Scientist: The target is a DUF1439 domain-containing protein from Lysobacter sp.: MTGTRRAFLRSAALFSVAVYLSGCATLNAASALLGNQLVFSTPQLQEYLDRHYPRRYDAAGGLVDLTVSQPQISIPPDSSRLHLDFDVGIDGLGMRSDRHTGHFAITSGLRYDTRSHALYLEEPELESVQLPLLGDRMTTTGRELINGWLRDYARNEPVYRLEQRMLDTLGSRRVSGTLIQDGRVVIKLDR
The starting design is a 65-residue minibinder: SEEERRELVRRARKILRAARRDLRRLQRELRRLGGSEGAREVRARIWATKFLITIAKIIIIELGN

Folding the sequences together gives this model.
């Protein structure tokens, strides 16, 4: 029974990946050929986030687990910045995520890094934070510490990586710019 | 309660010490790896560790008075 289930799951996983990659990547590749740009809608970005989260990080020498989960992205129609909400749970050293999950909301621009072929946050800012452990005690000092951490994140962690199929479609074309417009992320290509 | 507040602060101080020790280790590992592909995962762990340090500091500052 376990061998049969394992074989079935492998087959289902391969089919799911093929269908997914053909849908979103193919449409964006056609857009790139026709308009000298790549356009990412909020659902496309959300699907990437859904595939890569939740994420768990061992921290404090393995004594603490940090879990980032349920990222939600939105782009207001008149805004040049995205909105991103997410949850963070901490487990270990007496902390439990089932009772103490923080909620964070941020705004940010985006930039494209040509070496890693990935989008990074640009000038992220904390919009709101809810930490149940503190109740209503968060001060300006606490918010400034979180903003400092967000700025460090923007330099070091991508929020979207181009898939290989997309990279193959780009060929030798270079990215000339990135902007957020009309509820979409637009990566402009040199021609 | 006051007792719960003090316990949270004690936990935050313990977390902060452990996280700072781990951060130093991760930063040494990053220097060793340089720009290699392995560095990406170490940078992600550094990011998460810095977040944990930040939260621990906030708990100590806001609840330790």
């Amino acid at each position: 029974m376990t061998g049969t289930r394992r074989a079935f799951l492998r087959s289902a996983a391969l089919f799911s990946v093929a269908v997914y990659l053909s849908g979103c990547a193919t449409l964006n590749a056609a857009s790139a050929l026709l308009g000298n740009q790549l356009v990412f809608s909020t659902p496309q970005l959300q699907e990437y986030l859904d595939r890569h989260y939740p994420r768990r990080y061992d921290a404090a020498g393995g004594l603490v687990d940090l879990t980032v989960s349920q990222p939600q992205i939105s782009i207001p129609p008149d805004s040049s910045r995205l909105h991103l909400d997410f949850d963070v749970g901490i487990d270990g050293l007496g902390m439990r995520s089932d009772r103490h999950t923080g909620h964070f909301a941020i705004t940010s621009g985006l930039r494209y890094d040509t070496r890693s072929h990935a989008l990074y946050l640009e000038e992220p800012e904390l919009e709101s934070v809810q930490l149940p452990l503190l109740g209503d005690r968060m001060t300006t000092t606490g918010r400034e510490l979180i903003n400092g951490w967000l700025r460090d994140y923007a330099r070091n962690e991508p929020v979207y990586r181009l898939e290989q199929r997309m990279l193959d479609t780009l060929g030798s074309r270079r990215v000339s710019g990135t902007l957020i417009q009309d509820g979409r992320v637009v990566i402009k290509l040199d021609r | 309660s006051e007792e719960e507040r003090r316990e949270l602060v004690r936990r935050a101080r313990k977390i902060l010490r452990a996280a700072r020790r781990d951060l130093r280790r991760l930063q040494r590992e990053l220097r060793r790896l340089g720009g290699s592909e392995g560095a990406r995962e170490v940078r992600a762990r550094i990011w998460a560790t810095k977040f944990l340090i930040t939260i621990a500091k906030i708990i100590i500052i806001e609840l330790g008075n």
How does it sit?

Colleague: Binder helix 2 lays W47, F51, L52, I55 and I58 against a largely hydrophobic surface of target strands and helices. Helix 1 reaches the target's loops, with R11 and D22 hydrogen-bonding to their backbone. All structures and binding effects here are computed, not measured.

Scientist: Is the R40->P mutant predicted to be worse at binding than the starting design?

Colleague: No, it is predicted to be equivalent. R40, in helix 2, touches the like-charged target R161, while proline makes no lasting contact. Lost packing may offset reduced repulsion.

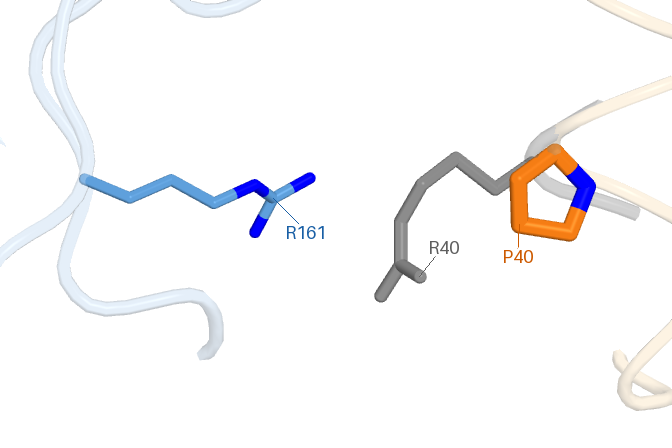
R40->P near target R161, with the old side chain gray, the new one orange and target residues blue. In every panel, a dashed line is a polar contact in that particular model; the description keeps to bonds found in a majority of the models.

Scientist: What should F51->I do to complex formation?

Colleague: It is predicted to favour it, making this the current lead. Isoleucine keeps target L66, V88 and W149 but loses F104. Elsewhere, binder R11 gains a hydrogen bond to target L93's backbone, so the benefit may be indirect.

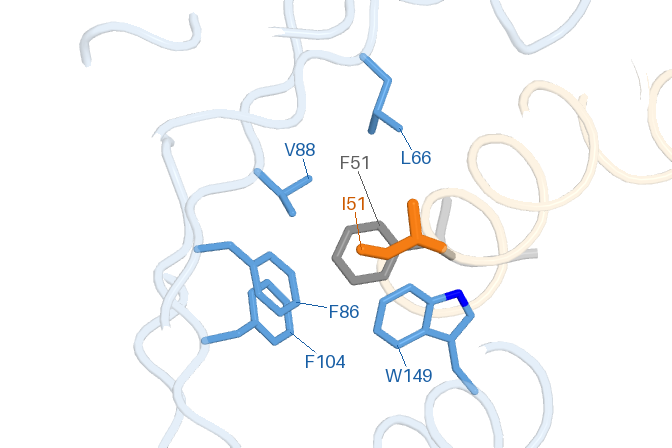
F51->I among target L66, V88, F104 and W149.

Scientist: Is L52->I with I58->V predicted to bind more weakly or more strongly than the current lead?

Colleague: Probably neither. Position 52 loses target I90 and position 58 loses target L131, but both keep their other hydrophobic partners. The lead stands.

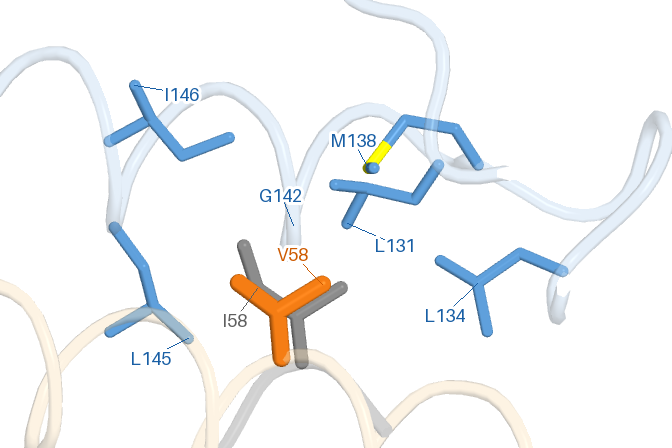
I58->V beside target L131, M138, L145 and I146.

Scientist: If R40->E and K50->R were the only differences, would predicted binding remain the same?

Colleague: No, it is expected to decrease. E40 hardly reaches target R161, and R50 loses lysine's salt bridge to target D152. Since position 40 tolerated proline, the lost bridge is the likelier cause.

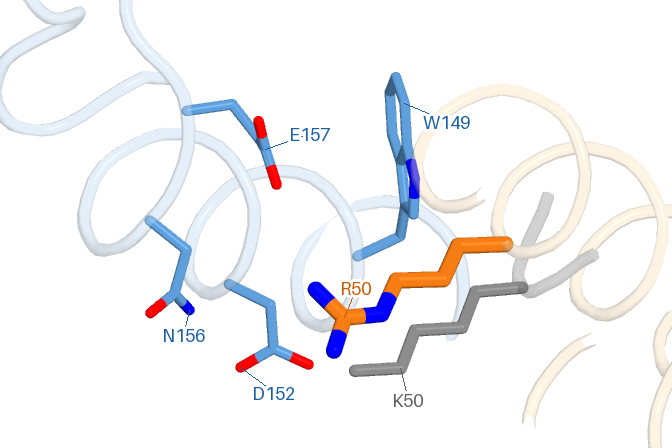
K50->R near target W149, D152 and E157.

Scientist: Is the mutant with K14->S and D22->E, both in helix 1, worse?

Colleague: Yes, far worse in the predictions. Position 14 makes little contact either way. The longer E22 keeps the hydrogen bond to target G61's backbone but loses the one to A60, and binder R11 loses target L93. Helix 1 may sit less well, though neither substitution is isolated.

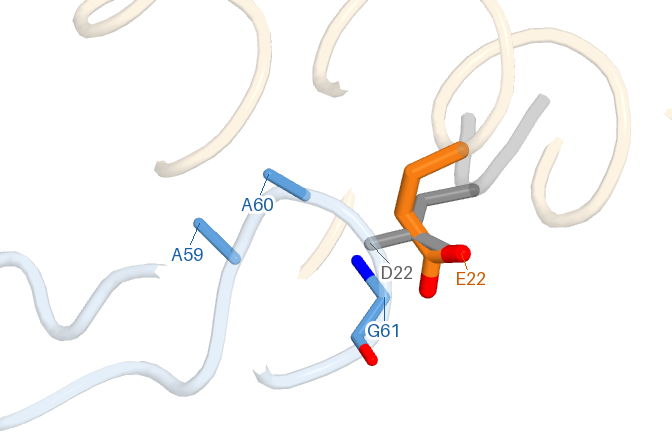
D22->E beside target A60 and G61.

Scientist: How should W47->M with E62->A affect complex formation?

Colleague: It is predicted to be favoured, and both carry forward. Flexible methionine keeps target W149, Y153 and E157, trading V68 for D152. Alanine gives up glutamate's hydrogen bonds to target T139 and G142 and rests against L134 and R137. Not having to bury a charge might help, but the credit cannot be divided.

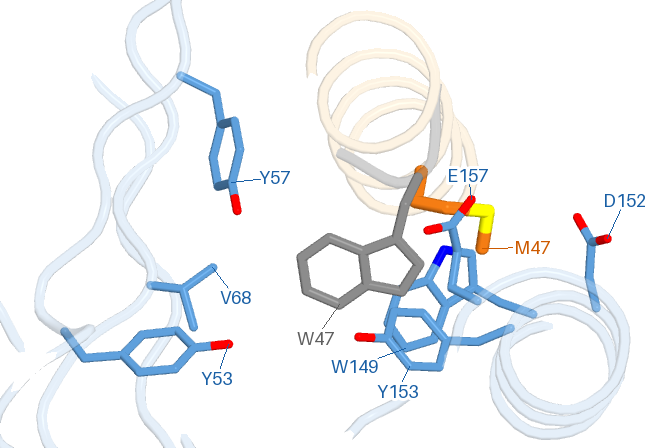
W47->M among target V68, W149, D152 and Y153.

Scientist: Would I58->V with I61->E make the predicted binding weaker or stronger?

Colleague: It is expected to stay about equal, so neither is kept. Valine retains target M138, G142 and I146 and adds L145. Glutamate meets target T139 and T141, which isoleucine only grazed.

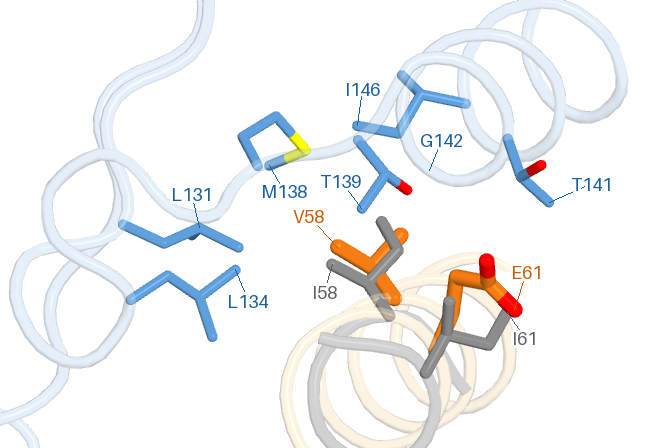
I58->V and I61->E near target M138, T139, T141 and I146.

Scientist: With A48->P and A62->R, would modelled binding stay the same?

Colleague: No, it is predicted to fall sharply. The alanines touched target Y57 and target L134 and R137, respectively, but the mutant has no reliable placement to inspect. Proline could disturb helix 2, or arginine could repel target R137.

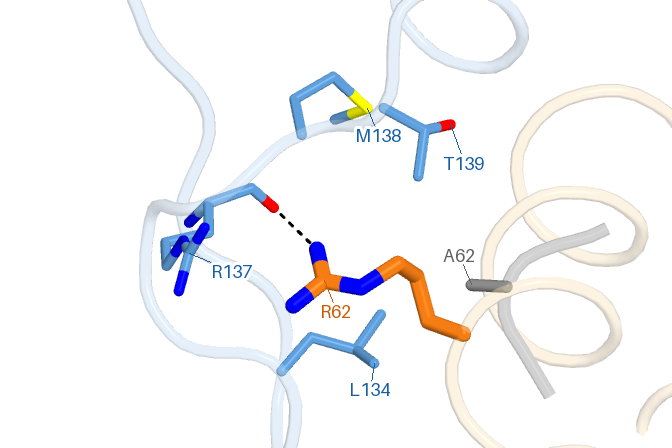
A62->R near target L134 and R137.

Scientist: Is R11->L with D22->E worse?

Colleague: Yes, it is predicted to be. Leucine loses target M95 and cannot replace arginine's hydrogen bond to target G94's backbone. E22 still touches target A60 and G61 but bonds to neither. Both polar anchors of helix 1 are gone, a plausible cause.

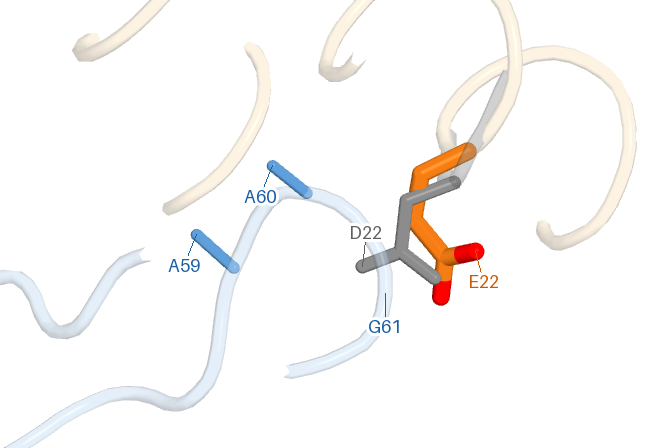
D22->E next to target A59, A60 and G61.

Scientist: What do you predict for I51->F with I58->V?

Colleague: Complex formation should be favoured, and this becomes the current lead. I51 had only target L66 and W149 in the previous lead, while the ring adds V88 and F104. V58 adds target L145. Fuller packing may help, but isoleucine did better at 51 earlier, so the preference seems to depend on the surrounding residues.

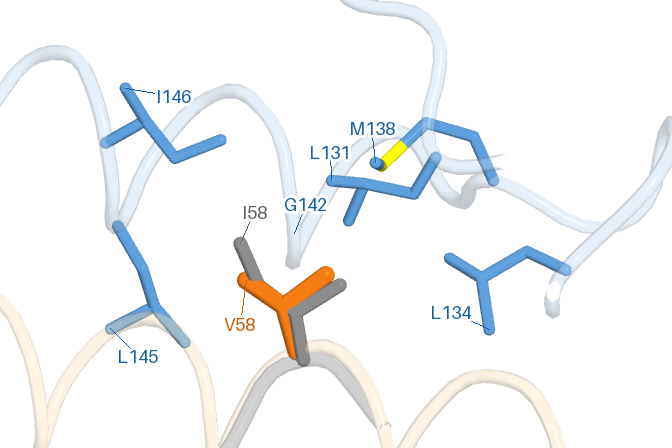
I58->V among target M138, G142, L145 and I146.

Scientist: Is A19->F with I55->S expected to bind more weakly or more strongly?

Colleague: Much more weakly, the predictions say. F19, in helix 1, leans more closely on target A60, but small, polar serine loses isoleucine's contacts with target I90 and F104. That probably leaves a hydrophobic gap, although binder R11 also loses target G94.

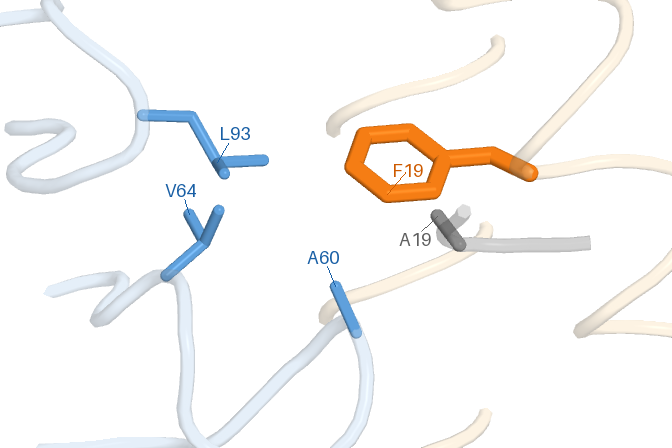
A19->F near target A60, V64 and L93.

Scientist: Would M47->L with F51->M leave predicted binding unchanged?

Colleague: No, it is expected to decrease. Leucine keeps the same partners at 47, while M51 trades target F104 for V68. A flexible chain may fill this site less well than the ring, but the pair is not separated.

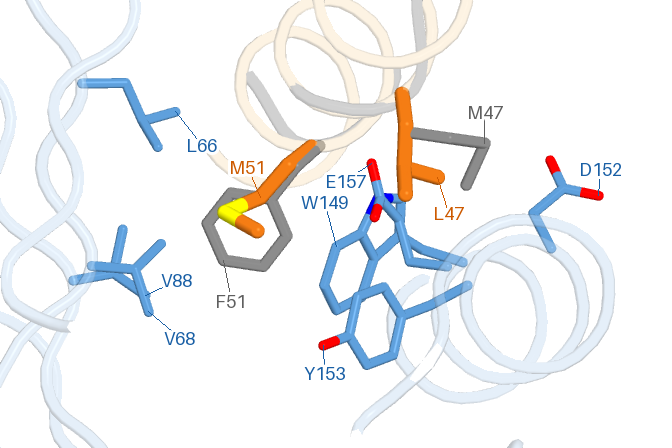
M47->L and F51->M near target L66, V68, V88 and W149.

Scientist: Is R11->H worse?

Colleague: No, it is predicted to be equivalent, and arginine stays. Histidine preserves the hydrogen bond to target G94's backbone and the contact with M95, suggesting that a donor matters more here than arginine itself.

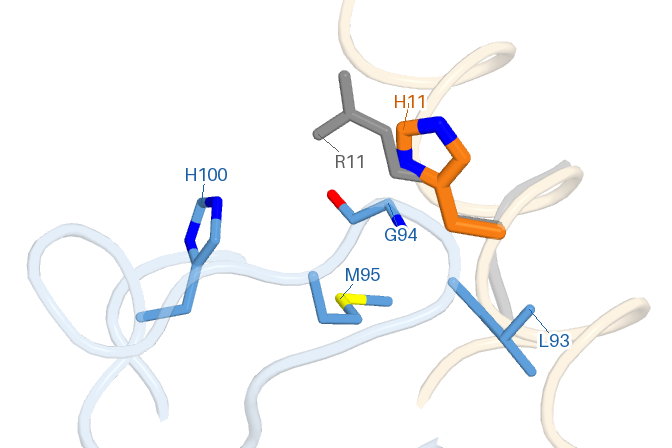
R11->H beside target G94 and M95.

Scientist: What should R5->Q with F51->H do to complex formation?

Colleague: It is predicted to be disfavoured. Glutamine removes a like charge near target R137, but histidine loses target L66, V88 and F104, keeping only W149. A polar ring probably suits this greasy site poorly.

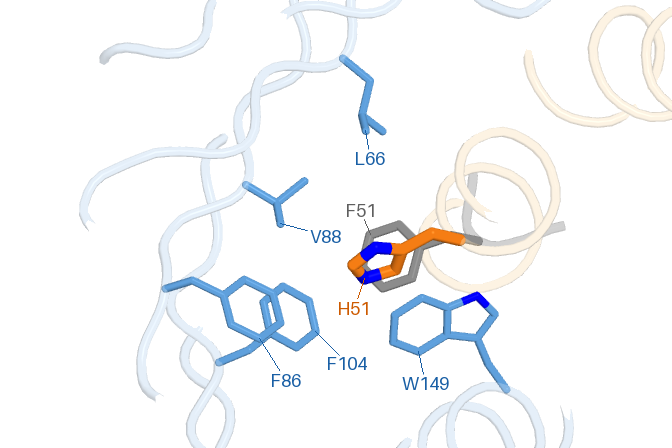
F51->H among target L66, V88, F104 and W149.

Scientist: Is R45->K predicted to weaken binding or strengthen it?

Colleague: Probably neither. Arginine only brushes target D58 and lysine has no persistent contact, so little is at stake.

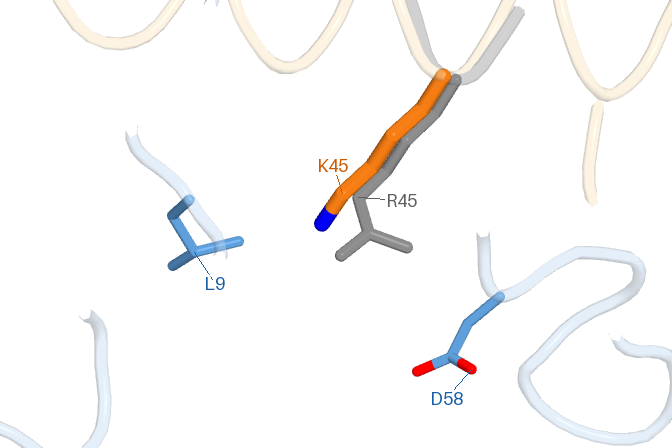
R45->K near target D58.

Scientist: With A48->P and I55->L, would computed binding remain the same?

Colleague: Yes, it is predicted to, and the lead stands. Proline still touches target Y57, and leucine keeps target I90 and F104. Proline being tolerated here points to A62->R in the earlier collapse.

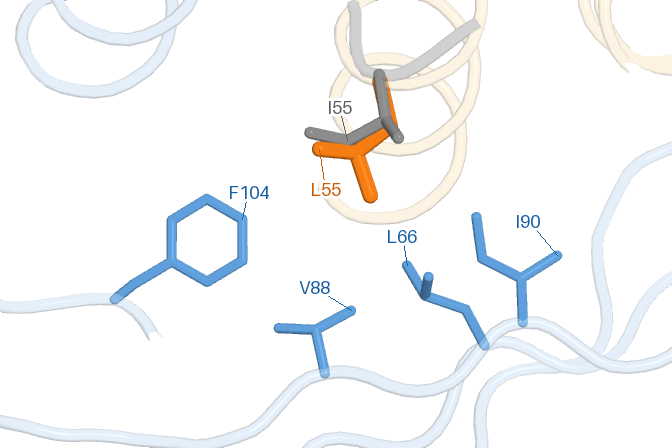
I55->L near target I90 and F104.

Scientist: Is T54->M worse?

Colleague: No, it is predicted to be equivalent. Methionine keeps target L145 and I146 and adds W149, while binder V58 loses target I146. The extra reach brings no clear gain.

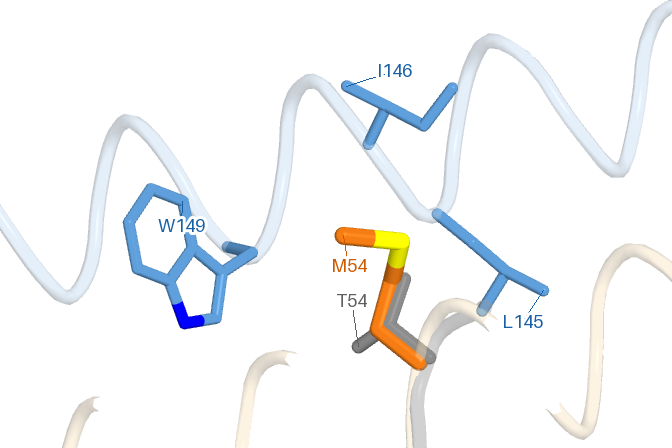
T54->M beside target L145, I146 and W149.

Scientist: Which design comes out best?

Colleague: The one carrying W47->M, I58->V and E62->A, with F51 restored. It has a confidently modelled interface and is predicted to bind far better than the start: SEEERRELVRRARKILRAARRDLRRLQRELRRLGGSEGAREVRARIMATKFLITIAKVIIIALGN

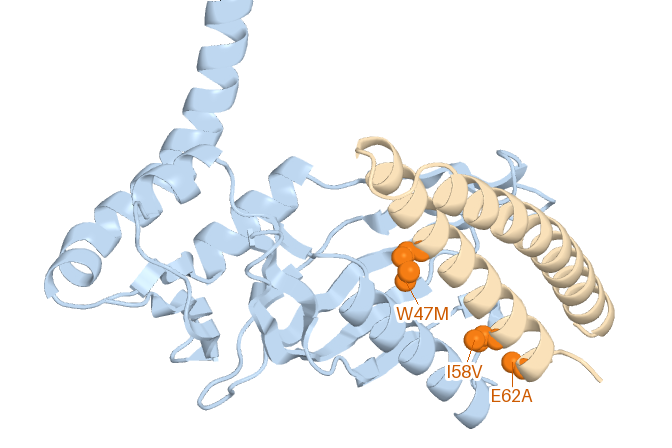
The final complex, target pale blue and binder pale orange, with side chains that differ from the start as orange spheres.

Scientist: What does this target want from a binder?

Colleague: The predictions favour a hydrophobic face on helix 2. Position 51 wants phenylalanine or, in some settings, isoleucine against target L66, V88 and W149. Position 55 wants isoleucine or leucine against target I90 and F104, with branched hydrophobic residues at 52 and 58. Methionine at 47 and alanine at 62 are favoured as a pair.

Around that core, the predictions favour K50 opposite target D152, a hydrogen-bond donor at 11 for target G94, and the short D22 for target A60 and G61. They argue against polar residues at 51 or 55, arginine at 50 or 62, and glutamate at 22, though each of those appeared only alongside another substitution.